# Designing a minibinder against an Acidobacteriota DUF302 protein

A tyrosine flanked by valines and charged residues marks the binding site on this target, a DUF302 domain-containing protein from Acidobacteriota. The binder is a helical protein of 88 residues. Every structure and outcome here is predicted, and none rests on measured binding.

Target: MSDYGRRLVVNLSFDRALEETIHALRDEGFDIASRIDVRDYCKVVLGHDFRRYVLIEALPARLTLRALLQDLDVGTILPATAAVYELADGETAVVVAEPFAPVLEEQTWRESAPELAALADEESDALARALARLQRLAPRQESAAPVG

Starting binder: EEPLTREQAFRAFLFYNDFKQGVEAEARGRFEAGLTAQEYADEAAAELRPEIEKRLPFLSESQREQVRRTVEGLLRERIQDLFDYRGR

Binder helix 1 lies along target residues R35 to V45, including that tyrosine, Y41. Helix 3 reaches target D15, R16, E19, R39 and R52. Substitutions are always in the binder, and each candidate is built from and compared with the best design so far.

## Candidate 1

The substitutions are A to R at position 9, K to R at 20 and E to R at 77. A9 grazes target V44 and V45, K20 pairs with D37 and D40, and E77 with R39. Predicted binding afterward is weaker. R9 hydrogen-bonds to the target's V45 backbone, but R20 keeps only D40 and R77 loses its partner, probably through charge repulsion.

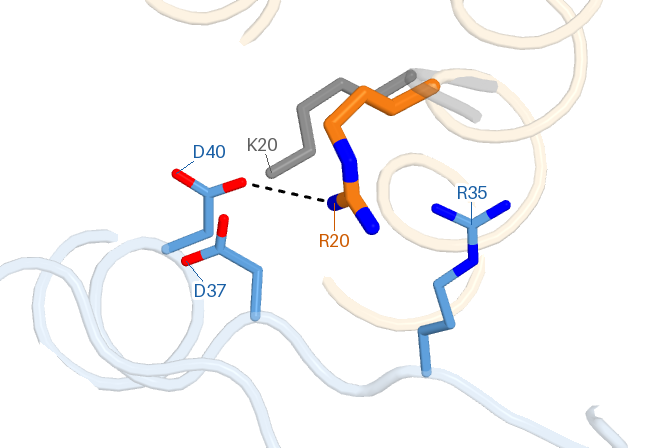
K to R at position 20 near target R35, D37 and D40, with the old side chain gray, the new orange and target residues blue. Only one of the repeated predictions is pictured each time, with dashes for its possible hydrogen bonds; some don't hold up in repeat predictions, and the text doesn't count them.

## Candidate 2

A becomes V at position 9, F becomes W at 10, and L becomes Y at 74. A9 skims the target's valines, F10 rests on Y41, and L74 on D40 and K43. With these present, the modelled hold loosens. V9 gains packing and W10 keeps it, but Y74 makes little contact and binder E77 loses target R39. Tyrosine may fit this helix 3 position poorly.

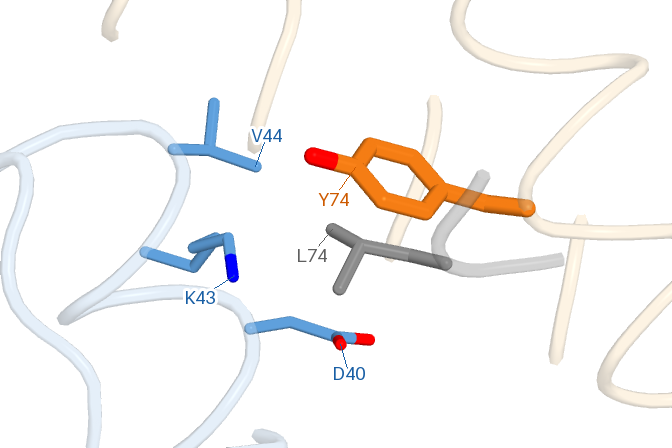
L to Y at position 74 beside target D40, K43 and V44.

## Candidate 3

This candidate changes A to I at position 9, F to R at 13, L to V at 74 and R to T at 86. A9 and L74 sit as before, F13 nestles among target I36, D40, Y41, V44 and V45, and R86 pairs with E19. The binder is expected to bind far worse, and no reliable complex emerges. Putting a charge into F13's largely hydrophobic niche is a likely cause.

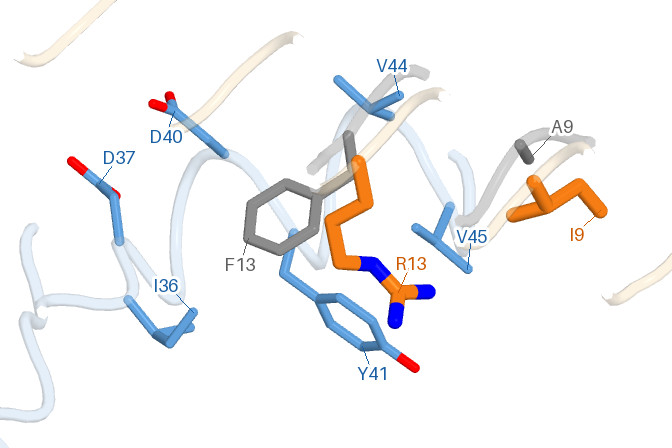
F to R at position 13 and A to I at 9, overlaid on the earlier pose near target I36, Y41, V44 and V45.

## Candidate 4

Y becomes K at position 16 and E becomes Q at 24, replacing helix 1 residues that pack against target D40 and pair with R35, respectively. Computed binding is much weaker, with an uncertain placement. Losing either the ring or the negative charge could be responsible.

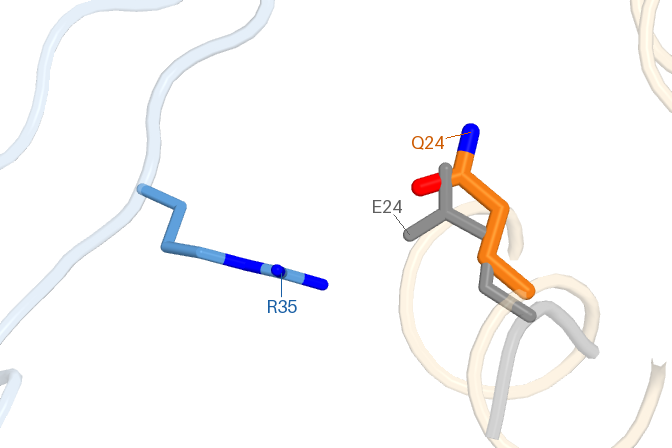
E to Q at position 24, overlaid on the earlier pose beside target R35.

## Candidate 5

The changes are Y to F at position 16, which lies against target D40, and R to Q at 88, which brushes S13. The predicted grip tightens greatly, making this the best design so far. F16 still packs against D40, while Q88 has no lasting contact. Dropping a hydroxyl may make the ring cheaper to bury, though the two substitutions are not separated.

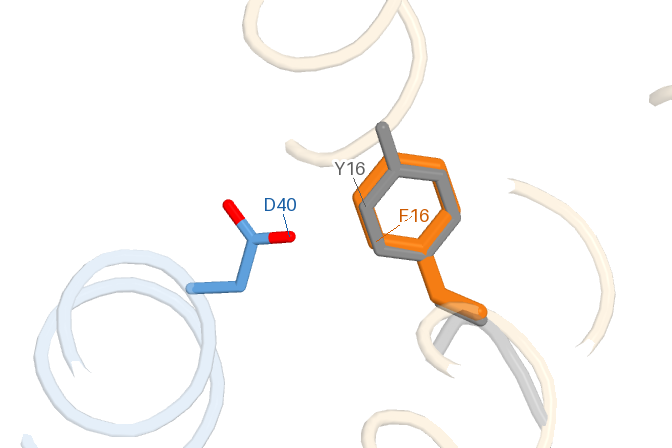
Y to F at position 16 against target D40.

## Candidate 6

Here F becomes Y at position 10, E becomes A at 24, T becomes Y at 70, and Y becomes H at 85. F10 meets target Y41, E24 pairs with R35, T70 skims K43 and V44, and Y85 touches D15, R16 and E19. The model suggests far worse binding and finds no dependable arrangement. As in candidate 4, E24's charge is gone, but the other changes could contribute.

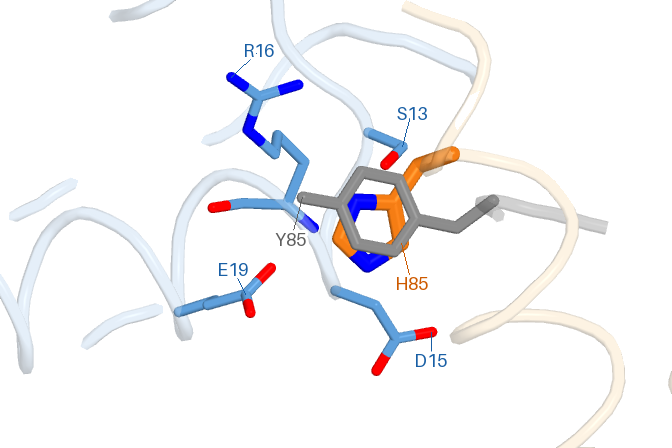
Y to H at position 85 near target D15, R16 and E19.

## Candidate 7

The substitutions are F to Y at position 16, P to R at 50, E to Q at 53 and T to V at 70. F16 packs against target D40, T70 grazes K43 and V44, and the two helix 2 residues are outside the interface. Predicted binding is weaker. Contacts are essentially unchanged and offer no explanation, although the result fits a preference for F16.

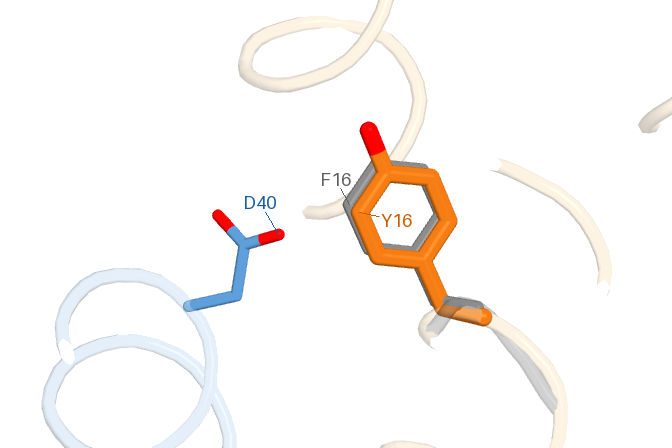
F to Y at position 16 against target D40.

## Candidate 8

E becomes Q at position 77 and D becomes Q at 81. Both helix 3 acids pair with target R52; E77 also reaches R39, and D81 lies near D15. The computed hold loosens. Q77 hydrogen-bonds to target R39 and Q81 to R52, apparently poor replacements for salt bridges.

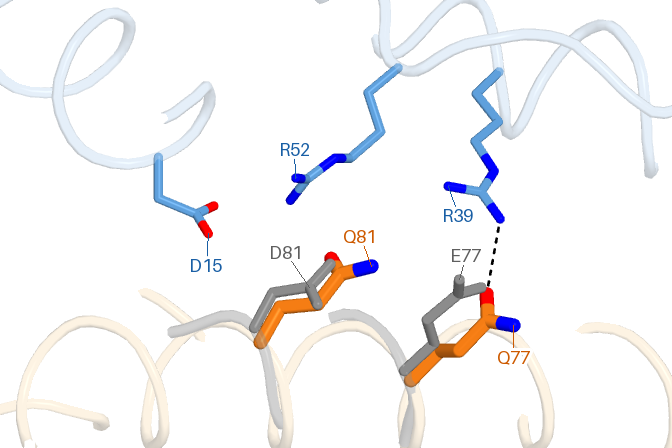
D to Q at position 81 and E to Q at 77 near target D15, R39 and R52.

## Candidate 9

Helix 1 takes F to L at position 10, A to V at 12, Q to R at 21 and E to P at 24. F10 meets target Y41, A12 brushes V44, and Q21 and E24 engage R35. The binder is predicted to bind far worse. V12 packs against target V44, but L10 and R21 make only faint contact, and P24 loses the salt bridge. Proline may also distort the helix.

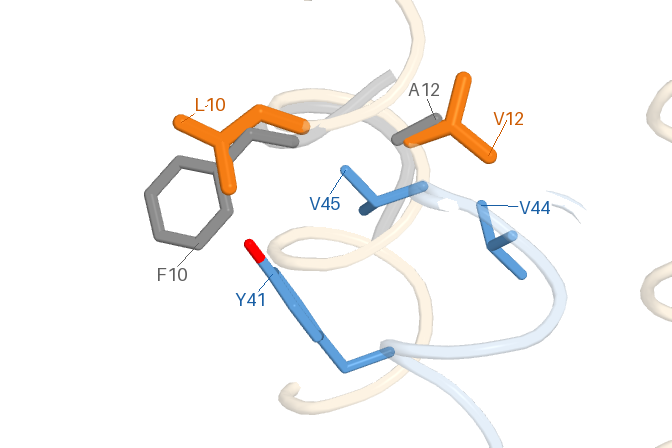
F to L at position 10 and A to V at 12 near target Y41, V44 and V45.

## Candidate 10

The changes are E to D at position 7, K to E at 20, P to R at 50 and T to V at 70. K20 pairs with target D37 and D40, T70 skims K43 and V44, and the others have no steady partner. Modelled binding is stronger, and all four substitutions are carried forward. E20 now faces two like charges, while binder R78 gains packing against target D15. The contacts do not readily explain the improvement.

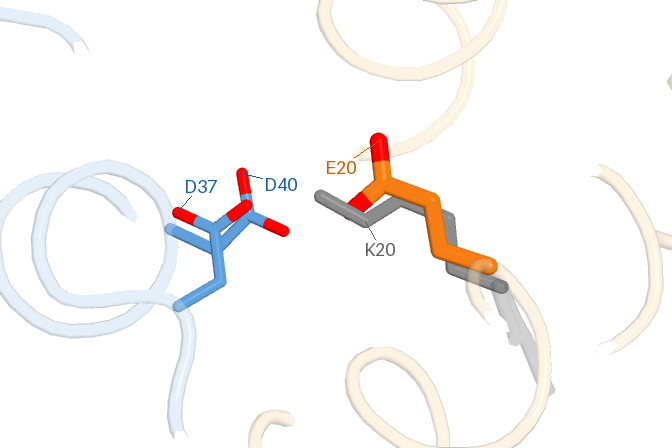
K to E at position 20 beside target D37 and D40.

## Candidate 11

Q becomes R at position 21, E becomes D at 77, R becomes M at 78, and D becomes N at 81. Q21 rests on target R35, E77 pairs with R39 and R52, R78 with D15 and D37, and D81 with R52. The expected hold loosens sharply. Of those salt bridges, only D77's to target R39 survives, and R21 puts a positive charge beside R35. Poorer charge matching probably explains the drop.

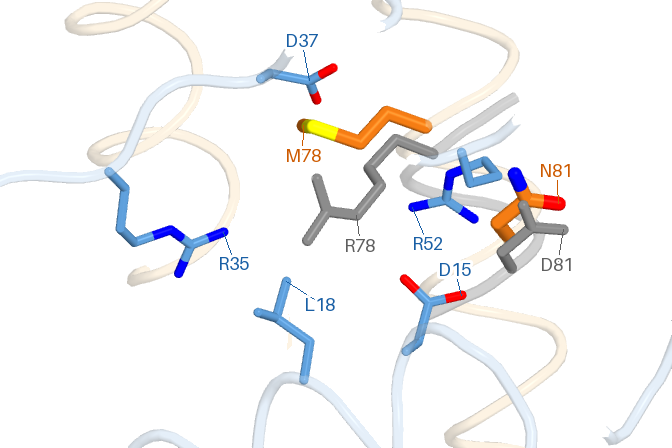
R to M at position 78 and D to N at 81 near target D15, D37 and R52.

## Candidate 12

This candidate changes E to K at position 20, A to E at 46, R to L at 86 and Q to E at 88. E20 sits near target D37 and D40, R86 pairs with E19, and the others are free of the target. The binder is predicted to bind worse. K20 regains its salt bridges, but L86 loses target E19, and binder R78 and L82 stop packing against D15. These losses may outweigh any gain, or lysine may simply suit position 20 less well.

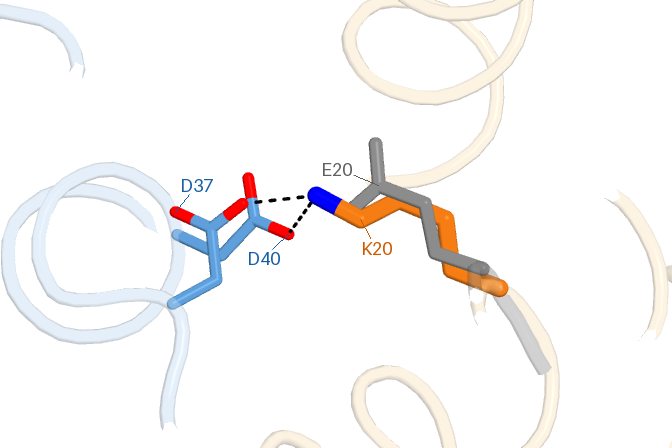
E to K at position 20 beside target D37 and D40.

## Candidate 13

A becomes M at position 9, A becomes V at 12, N becomes L at 17, and V becomes Y at 70. N17 hydrogen-bonds to the target backbone at R35 and D37, while the others graze the area around V44. Computed binding is far weaker, with no trustworthy placement. Leucine's side chain cannot make those hydrogen bonds, and the added bulk elsewhere may also hurt.

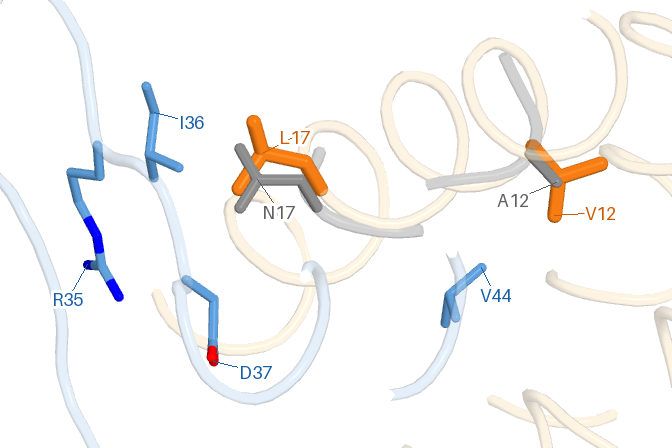
N to L at position 17 and A to V at 12 near target R35, D37 and V44.

## Candidate 14

The substitutions are N to F at position 17, E to H at 20 and Y to R at 85. N17 holds the target's strand backbone, E20 neighbors D37 and D40, and Y85 packs against D15 and R16 and hydrogen-bonds to E19. The predicted grip loosens greatly, leaving the complex uncertain. Losing N17 is again a suspect, as is placing arginine near target R16.

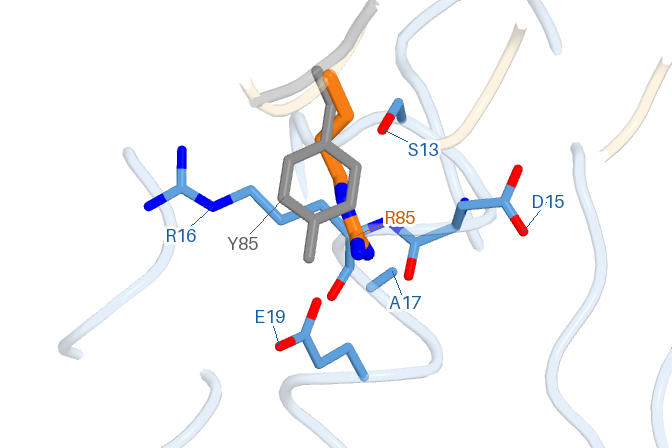
Y to R at position 85, overlaid on the earlier pose near target D15, R16 and E19.

## Candidate 15

V becomes A at position 23, Y becomes L at 85, and Q becomes E at 88. Only Y85 steadily touches the target, at D15, R16 and E19. The binder is expected to bind better, and this becomes the best design so far. L85 keeps the packing without the hydrogen bond, suggesting that a nonpolar side chain suffices. E88 brushes target S13 and R16 and may add mild attraction.

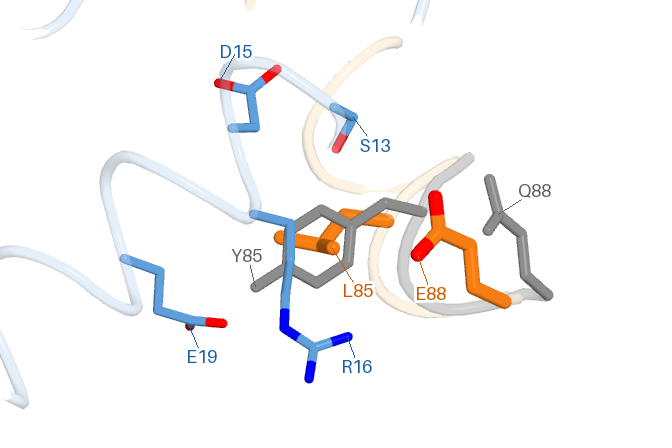
Y to L at position 85 and Q to E at 88 near target S13, D15, R16 and E19.

## Candidate 16

The changes are F to P at position 13, N to S at 17, E to A at 20 and E to M at 88. F13 fills the niche beside target Y41, N17 bonds to the strand, E20 neighbors D37 and D40, and E88 skims S13 and R16. Modelled binding is much weaker, and no convincing complex forms. Proline probably empties the niche and bends helix 1, while serine may be too short to reach the strand.

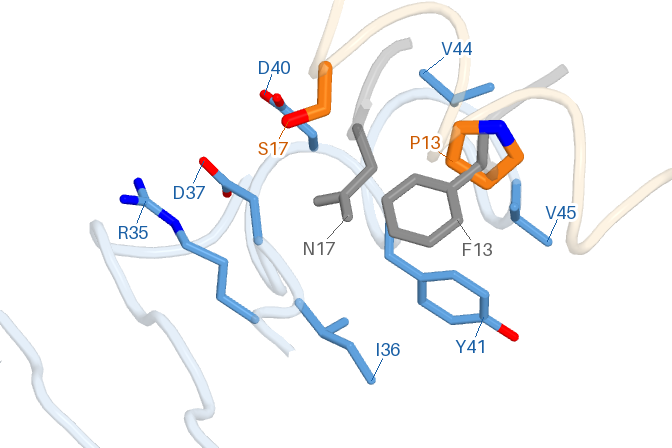
F to P at position 13 and N to S at 17 near target R35, I36, D37 and Y41.

## Candidate 17

F becomes Y at position 16, which packs against target D40, and Q becomes E at 21, which hydrogen-bonds to the R35 backbone. The predicted hold loosens. Both keep their packing, but E21 loses the hydrogen bond, plausibly for lack of an amide donor. As in candidate 7, the restored hydroxyl may also cost something.

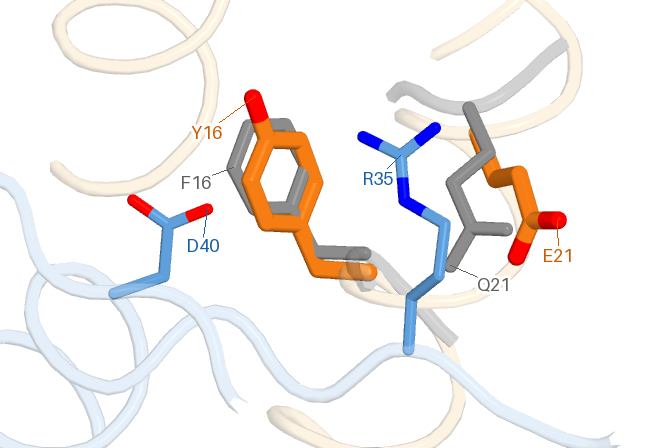
Q to E at position 21 and F to Y at 16 near target R35 and D40.

## Candidate 18

This candidate changes F to L at position 10, A to L at 12 and F to D at 13. F10 meets target Y41, A12 grazes V44, and F13 fills its niche. The model suggests far worse binding, without a reliable placement. A small acid probably suits that hydrophobic space poorly, especially next to target D40.

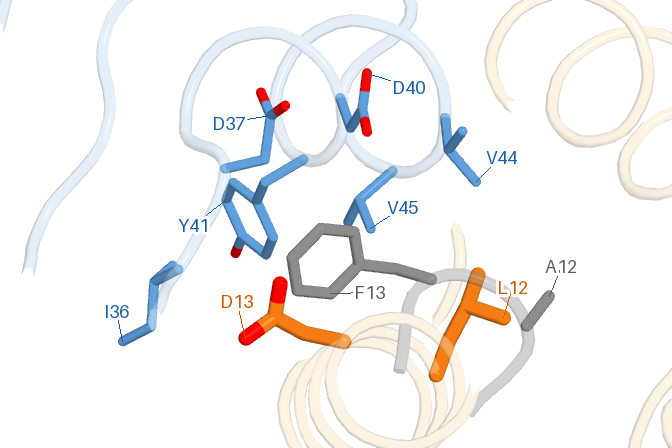
F to D at position 13 and A to L at 12 near target I36, D40, Y41 and V44.

## Candidate 19

A becomes K at position 9, which skims target V44 and V45, and F becomes M at 10, which rests on Y41. Predicted binding is about the same, so neither substitution is kept. K9 packs against target V45 and M10 against Y41, suggesting that a flexible nonpolar chain can replace this ring.

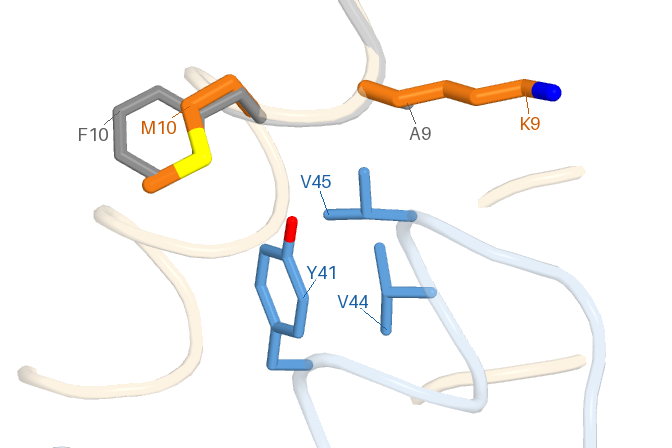
F to M at position 10 and A to K at 9 near target Y41, V44 and V45.

## The best design

Candidate 15 is the overall best, with a confidently modelled interface and far stronger predicted binding than the start. It carries D7, F16, E20, A23, R50, V70, L85 and E88.

Final binder: EEPLTRDQAFRAFLFFNDFEQGAEAEARGRFEAGLTAQEYADEAAAELRREIEKRLPFLSESQREQVRRVVEGLLRERIQDLFDLRGE

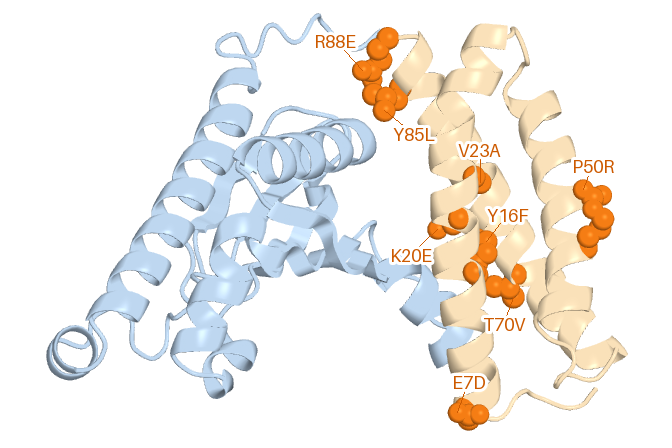
The final complex, with the target pale blue, the binder pale orange and side chains that differ from the start as orange spheres.

## What the target wants

No substitution is tried alone, so individual preferences are inferences. On binder helix 1, the predictions favor F13 in the hydrophobic niche around target I36, Y41, V44 and V45, with F or M at position 10 and F over Y at 16. They favor the amides N17 and Q21 for the target's strand backbone, and acidic E24 for R35. E20 is accepted despite its acidic neighbors.

On helix 3, they favor matched charges: binder E77 and D81 for target R39 and R52, R78 for D15, and R86 for E19. Leucine supplies packing at positions 74 and 85.

The predictions argue against charge at position 13, proline within helix 1, replacing N17, and neutralizing E24 or the helix 3 salt bridges. Tyrosine at 70 or 74 appears only in candidates predicted to bind worse.